Q: The target is a DUF2793 domain-containing protein from an unclassified Ruegeria, possibly a single domain of it: MTVEPSPGGLSEGARLPDNAMVLINTAYYGLPPVESGWWYFKVDGQIYRANPSSRVILERVTHLANAAFKS

The starting design is a 93-residue minibinder: DLFKNGRLTFTFTFNGRTYTIVVERNILRILDANGNVLRTIDTSKESGKETWRHFEEALGLSEDTSFVRRDKDYRYTLTIEKPGALDVRRTPQ

Modelled complex:
């Protein structure tokens, strides 16, 4: 069974694709500091908090990013 | 995997000099080839954003500059996506 991603992005509990981009300079994007247990990832114009080892999505947080991310 | 135990380590060479970036949570360290710490950057702070930008200027790095490292299973690409923005992705090979 093929399941299309939701229009708003990938779901909590899904695994990020291997090519998801880790966002290192979080201040540039206006994001809150990274905490233990997750990193910020960018996929198809969306930002996720996900476990860096498993890449399982905890939540989508695109709304937190500043205009630099969205431009 | 470069993303081991909550730590990212990426080594690259630019203009004949080798650098290593080590990221743990919000702390990014830039090391030279001998392991000396050249910069320590808090990636969650505006001052860290400026320090990274100054490092880019000192080296002559521009946006869209990419560096590639590989291991057995993956190709890792570090990209300076925008002034002051550093991102890393991996792809199977």
């Amino acid at each position: 069974m093929t399941v299309e991603p939701s229009p708003g992005g990938l779901s909590e509990g899904a695994r990020l694709p291997d090519n998801a981009m880790v966002l290192i300079n979080t201040a540039y994007y206006g994001l809150p500091p990274v905490e233990s247990g997750w990193w910020y990832f960018k996929v198809d114009g969306q930002i996720y908090r996900a476990n860096p080892s498993s890449r399982v999505i905890l939540e989508r947080v695109t709304h937190l990013a500043n205009a630099a991310f969205k431009s | 995997d470069l993303f081991k135990n909550g730590r990212l380590t990426f080594t690259f060479t630019f203009n004949g000099r080798t650098y290593t970036i080590v990221v743990e949570r919000n702390i990014l360290r830039i090391l030279d080839a001998n392991g000396n710490v050249l910069r320590t950057i808090d990636t969650s702070k505006e001052s860290g954003k400026e320090t990274w930008r100054h490092f880019e200027e000192a080296l002559g790095l521009s946006e869209d500059t990419s560096f590639v490292r590989r291991d057995k299973d993956y190709r890792y690409t570090l990209t300076i996506e925008k002034p002051g923005a550093l991102d890393v992705r991996r792809t199977p090979q």

How does it sit?

A: Its last strand pairs with the target's backbone at Val22 and Ile24, while its loops reach the target's Tyr28, Pro33 and Val34. Every structure and effect here is predicted, and none is measured.

Q: Would L8F, K49L and L86G tighten or loosen the predicted grip? Binder Leu8 touches target Trp39, Lys49 touches target Tyr28, and Leu86 pairs with and rests against target Ile24.

A: Loosen it greatly, with no reliable pose. Glycine may leave the pairing strand too flexible, though any of the three could be responsible.

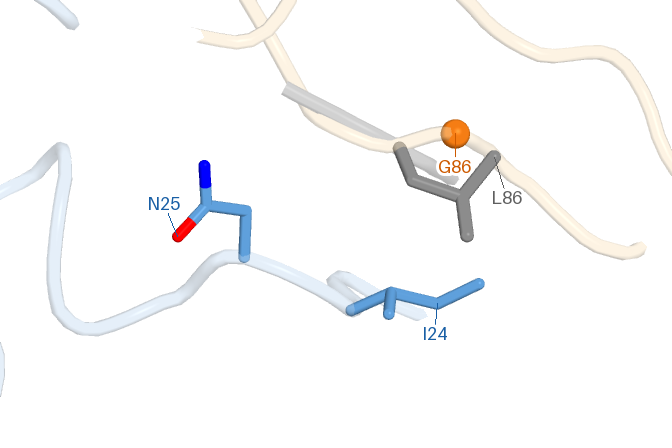
L86G near target Ile24 and Asn25, with the old side chain gray, the new orange and target residues blue. Each close-up shows one of several predicted models, with close polar atoms joined by dashes; the text counts only contacts that most of the models share.

Q: Explain what L28S, K82N and G84N do to modelled binding. Binder Leu28 grazes target Ile24 and Asn25, Lys82 contacts target Tyr28 and Ala68, and Gly84's backbone hydrogen-bonds to target Asn25.

A: They impair it severely, and the placement becomes uncertain. Serine may weaken the binder's core, or the asparagines may disturb its turn.

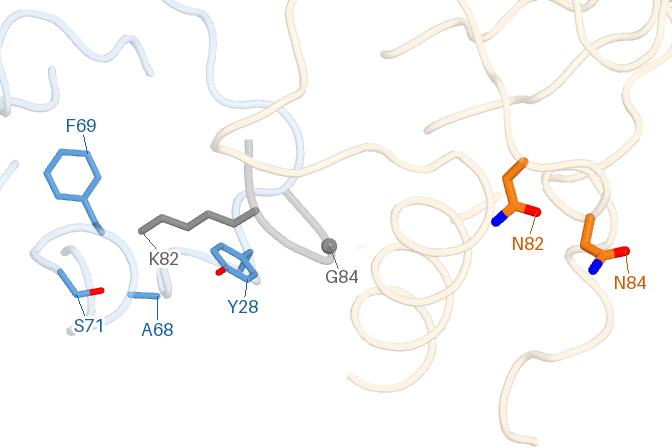
K82N and G84N overlaid on the earlier pose, with target Tyr28, Ala68, Phe69 and Ser71.

Q: What's the verdict on V23L with R25G? Binder Val23 sits against target Ile24 and Trp39, and Arg25 hydrogen-bonds to target Ser36.

A: Unfavourable, with weaker predicted binding. Leucine keeps only target Ile24, and glycine gives up the hydrogen bond, so thinner coverage may be the cause.

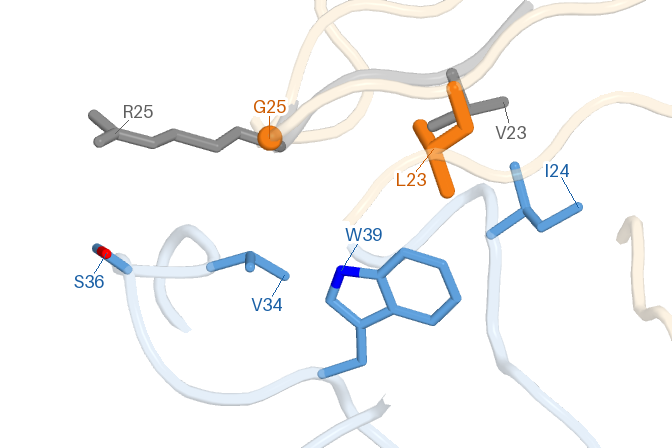
V23L and R25G with target Ile24, Val34, Ser36 and Trp39.

Q: Do N26D and D87W push predicted affinity up or down? Binder Asn26 touches target Pro33 and hydrogen-bonds to target Val34's backbone. Asp87 touches target Met21 and Leu23 and hydrogen-bonds to target Tyr29.

A: Down, without a dependable pose. Aspartate lacks asparagine's side-chain hydrogen-bond donor, which may matter here.

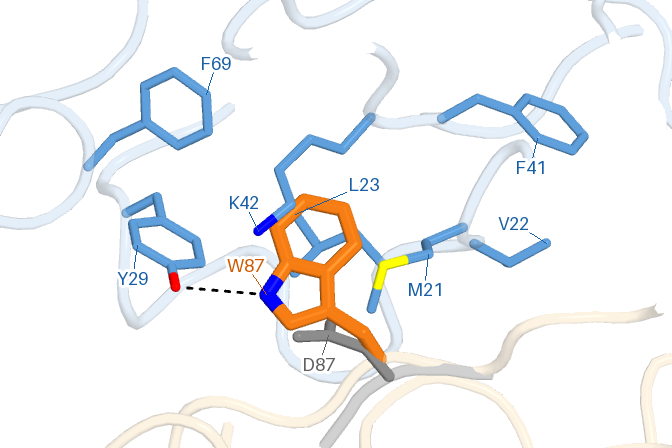
D87W with target Met21, Leu23, Tyr29 and neighbours.

Q: Would L8S and P92H tighten or loosen the computed grip? Binder Leu8 lies against target Trp39, and Pro92 against target Asp18.

A: Loosen it sharply, leaving the pose unresolved. A small polar serine probably suits tryptophan's ring poorly, though histidine may contribute.

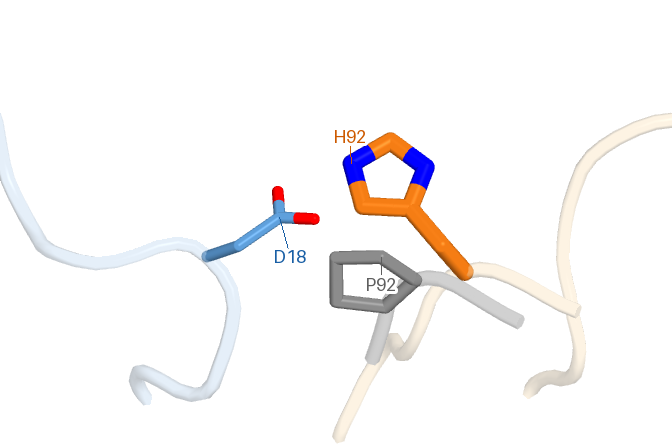
P92H beside target Asp18.

Q: Explain what V23M, L86K and V88Y do to predicted binding. Binder Val23 touches target Ile24 and Trp39, while Leu86 and Val88 pair with the target's strand.

A: They impair it. Methionine keeps valine's partners, but the binder shifts and both strand positions lose their pairing. Lysine's charge or tyrosine's bulk may be to blame.

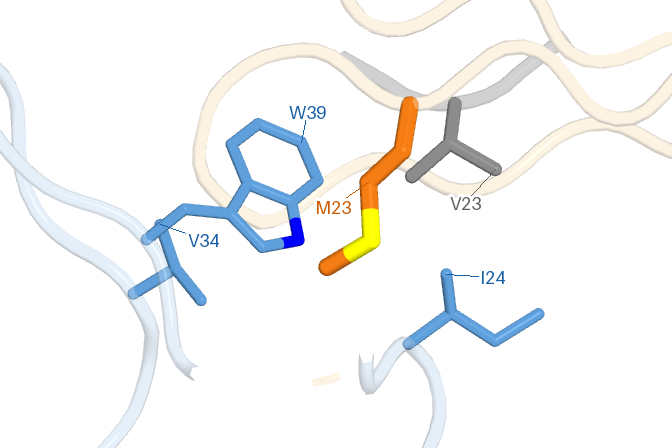
V23M with target Ile24, Val34 and Trp39.

Q: What's the verdict on G84A with L86M? Binder Gly84 bonds to target Asn25, and Leu86 holds target Ile24.

A: Neutral, with predicted binding about unchanged. Both keep those contacts, suggesting that methionine can stand in for the similarly sized, hydrophobic leucine. The start remains the working design.

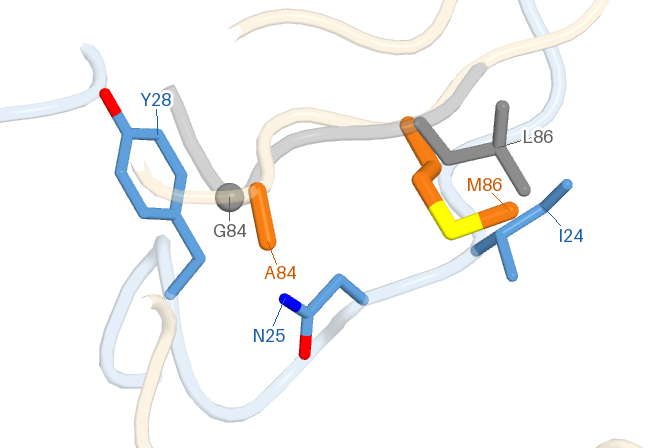
L86M and G84A with target Ile24, Asn25 and Tyr28.

Q: I'd welcome your opinion on whether A58L and D87W push modelled affinity up or down. Binder Ala58, in the helix, has no lasting target contact. Asp87 meets target Met21, Leu23 and Tyr29.

A: Up, and both enter the working design. Tryptophan drops the hydrogen bond but lies on target Met21 and Leu23, plausibly better partners for a ring than a charge. Leu58 stays off the interface and might firm up the fold. This also casts suspicion on N26D in the earlier pairing.

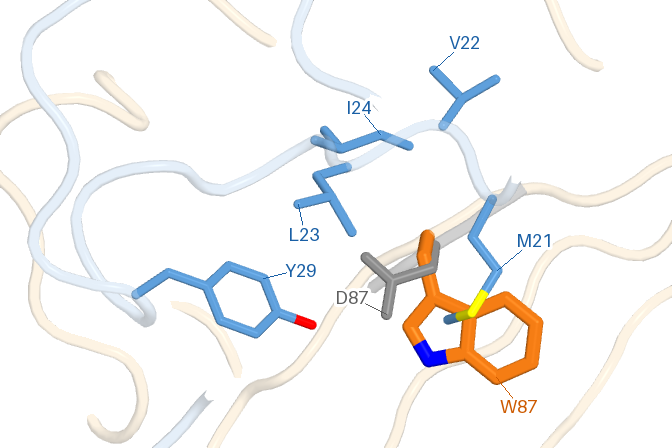
D87W with target Met21, Leu23 and Tyr29.

Q: Would R25Y and E46N tighten or loosen the predicted grip? Binder Arg25 now only brushes target Val34, Ser36 and Trp39, and Glu46 skims target Ala27.

A: Neither, likely. Tyrosine settles against target Glu35 and Ser36, and asparagine stays peripheral. Binder Thr51 takes over target Asn25 from binder Leu86, perhaps an even trade.

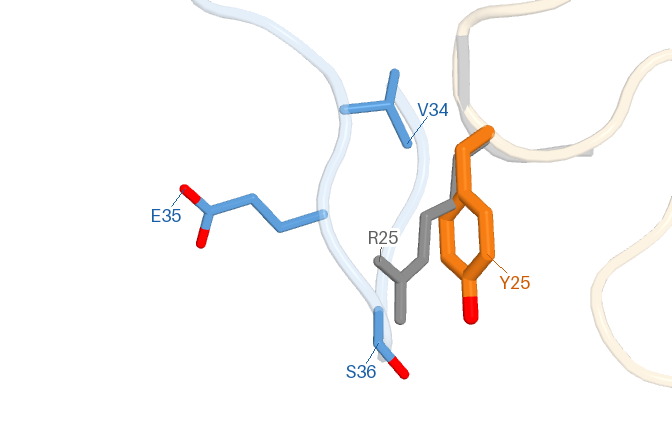
R25Y with target Val34, Glu35 and Ser36.

Q: Explain what T51Y, L86W and R90Y do to computed binding. Binder Thr51 grazes target Asn25, and Leu86 holds target Ile24 and Asn25. Arg90 forms a salt bridge with target Asp18, close to the like-charged target Arg55.

A: They impair it. The tyrosines reach target Asn25 and Phe41 respectively, but tryptophan loses the backbone pairing with target Ile24. Crowding there is a possible cause.

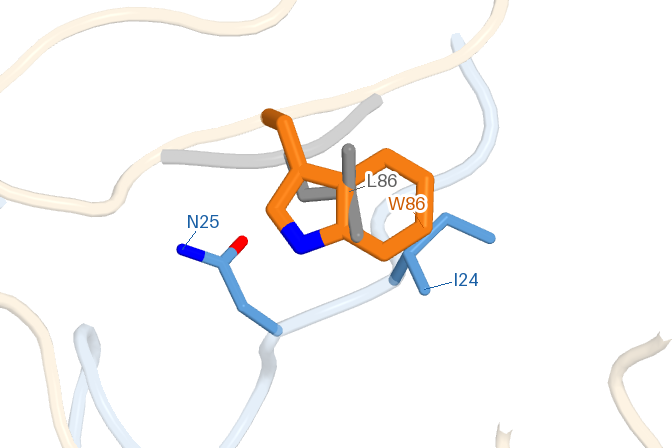
L86W with target Ile24 and Asn25.

Q: What's the verdict on F3H with L8V? Binder Phe3 touches target Val22, Trp39 and Pro52, and Leu8 shares that tryptophan.

A: Very unfavourable, with much weaker predicted binding. Histidine loses target Trp39, while valine still reaches it. This nonpolar patch seems to prefer larger hydrophobic partners.

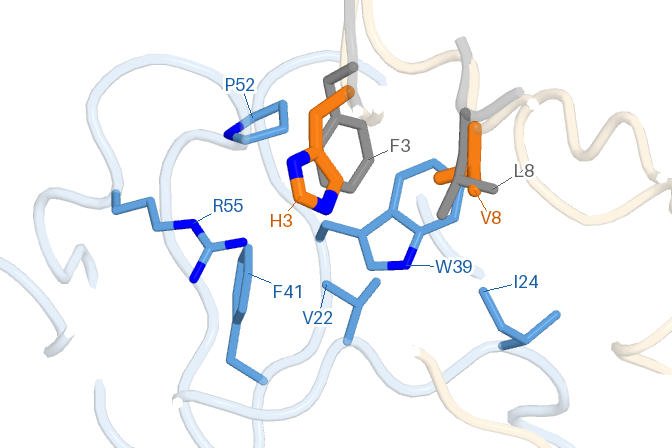
F3H and L8V with target Val22, Trp39, Pro52 and neighbours.

Q: Do L2K and A85M push expected affinity up or down? Binder Leu2 brushes target Val22, and Ala85 rests on target Tyr28.

A: Down. Lysine finds no stable partner. Methionine adds target Tyr29, but binder Leu8, Trp87 and Arg89 lose packing, which may outweigh that gain.

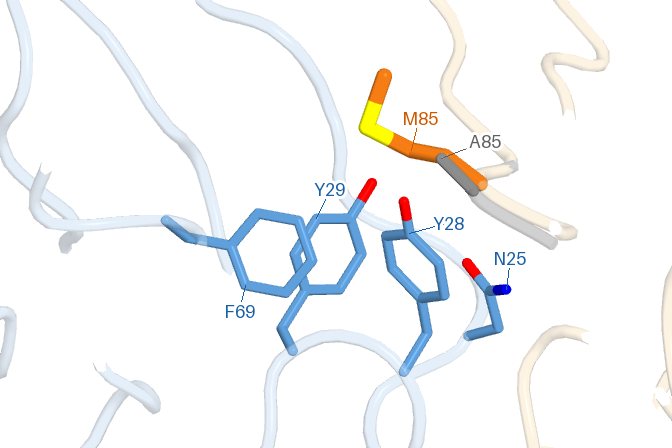
A85M with target Asn25, Tyr28, Tyr29 and Phe69.

Q: Would G6L and R89Y tighten or loosen the modelled grip? Binder Gly6 just reaches target Trp39, and Arg89 lies along target Asn19 and Met21.

A: Loosen it. Leucine reaches target Pro52, while tyrosine keeps only target Met21. The loop may need glycine's flexibility, or target Asn19 may suit arginine better.

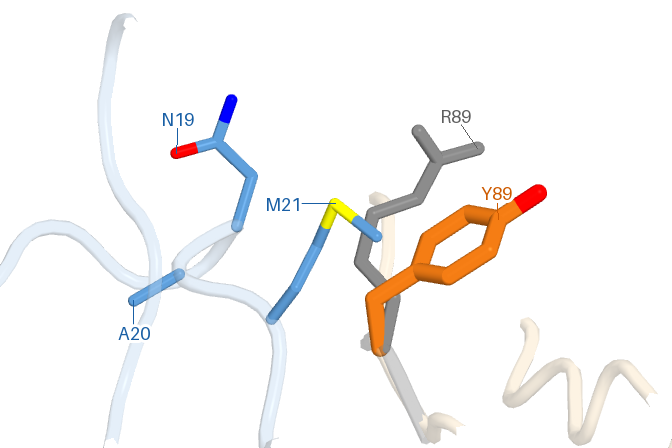
R89Y with target Asn19, Ala20 and Met21.

Q: Explain what L59F and P83T do to predicted binding. Binder Leu59, in the helix, makes no consistent target contact, and Pro83 now leans on target Tyr28.

A: They enhance it, and both join the working design. Threonine keeps that packing and adds a hydrogen bond to the tyrosine, which could explain the gain. Phe59 stays clear of the target but might help internally.

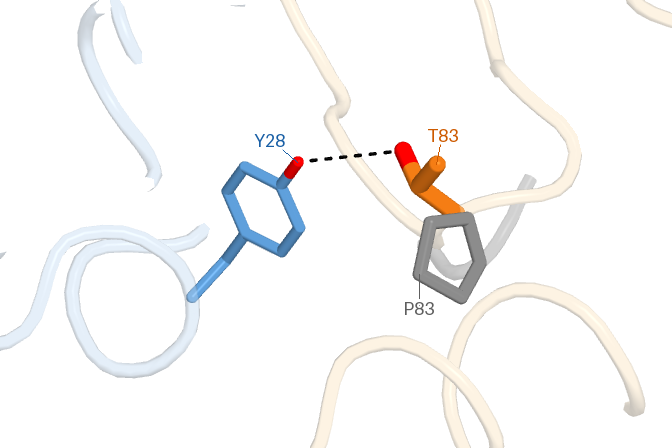
P83T beside target Tyr28.

Q: What's the verdict on V23I, L28A and R90W? Binder Val23 touches target Ile24 and Trp39, and Leu28 grazes that isoleucine. Arg90 pairs with target Asp18, near target Arg15 and Arg55.

A: Unfavourable, with weaker binding predicted. Isoleucine keeps valine's contacts, alanine has none, and tryptophan trades the salt bridge for packing on target Val22 while still touching target Arg55. The contacts don't single out a cause.

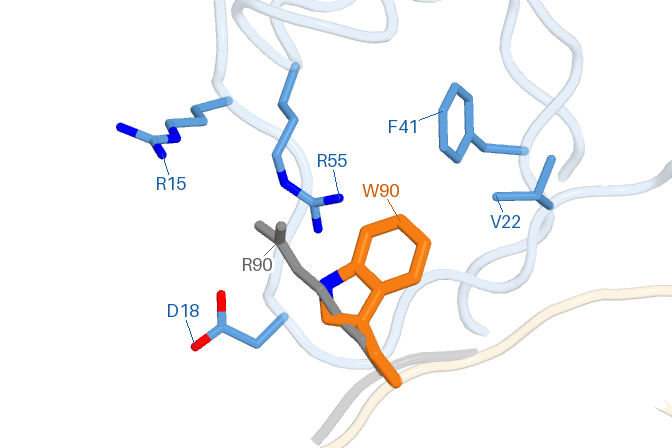
R90W with target Arg15, Asp18, Val22, Phe41 and Arg55.

Q: And do L78D and L86Q push computed affinity up or down? Binder Leu78 lightly touches target Ile24, while Leu86 holds both it and target Asn25.

A: Far down, with no trustworthy pose. Both put polar groups beside a hydrophobic isoleucine, where shedding water is probably costly.

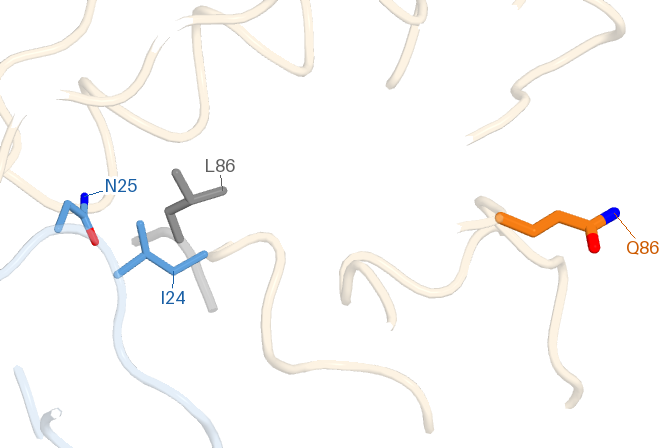
L86Q overlaid on the earlier pose, with target Ile24 and Asn25.

Q: Would A85T and L86D tighten or loosen the predicted grip? Binder Ala85 touches target Tyr28, next to Leu86 on target Ile24 and Asn25.

A: Loosen it drastically, and no placement is convincing. Aspartate is the likelier culprit, being charged and poor at forming strands, though it isn't tested alone.

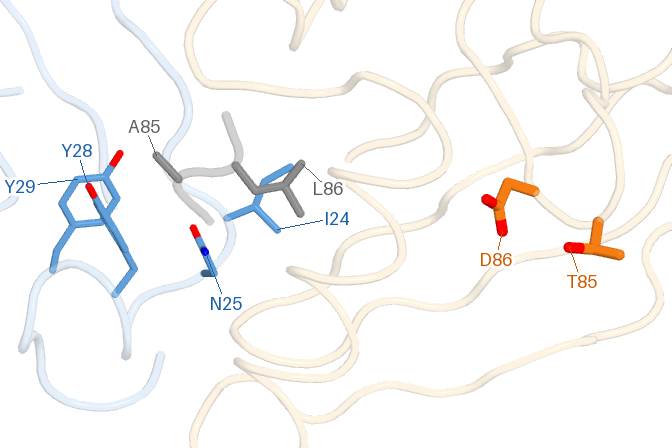
L86D and A85T overlaid on the earlier pose, with target Ile24, Asn25, Tyr28 and Tyr29.

Q: Explain what D42H, R90Y and T91Q do to modelled binding. Binder Asp42 and Thr91 lack persistent target contacts. Arg90 pairs with target Asp18, near target Arg15 and Arg55.

A: They enhance it, and all three are kept. Tyrosine hydrogen-bonds to target Pro17's backbone and nestles among target Asp18, Ala20, Val22, Phe41 and Arg55. The other two still make no steady contact. Better filling and relief of charge repulsion may explain it, but context matters, since R90Y also appears in a weaker variant.

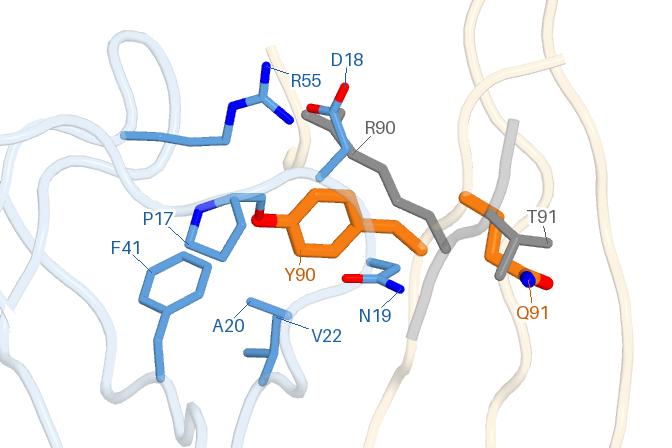
R90Y and T91Q with target Pro17, Asp18, Ala20, Val22, Phe41 and Arg55.

Q: Which design is best overall?

A: That last variant, carrying D42H, A58L, L59F, P83T, D87W, R90Y and T91Q. It is predicted to bind far better than the start, with a confidently modelled interface: DLFKNGRLTFTFTFNGRTYTIVVERNILRILDANGNVLRTIHTSKESGKETWRHFEELFGLSEDTSFVRRDKDYRYTLTIEKTGALWVRYQPQ

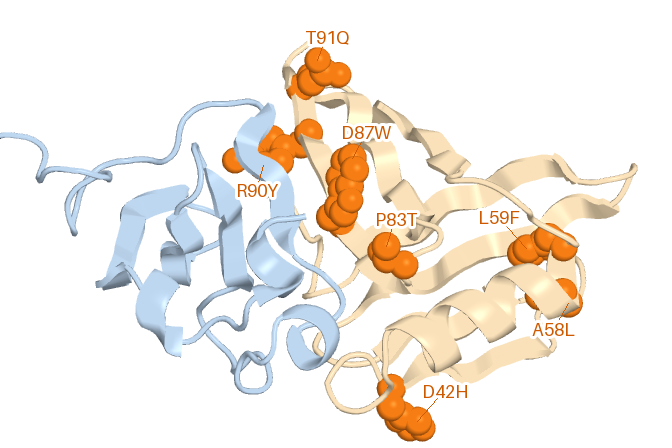
The final complex, with the target pale blue, the binder pale orange and changed side chains as orange spheres.

Q: What does this target want from a binder?

A: The predictions favour a strand paired with target Val22 and Ile24 through binder positions 88 and 86, with a medium-sized hydrophobic side chain at 86. They favour tryptophan at 87 over target Met21, tyrosine at 90 beside target Phe41 and Arg55, and threonine at 83 bonding to target Tyr28. Binder Phe3, Leu8 and Val23 seem worth keeping near target Trp39, as does Asn26 at target Val34.

They disfavour glycine, polar, charged or very bulky residues at binder position 86, and smaller or more polar ones at 3 and 8. Since every variant combines replacements, each single preference remains an inference.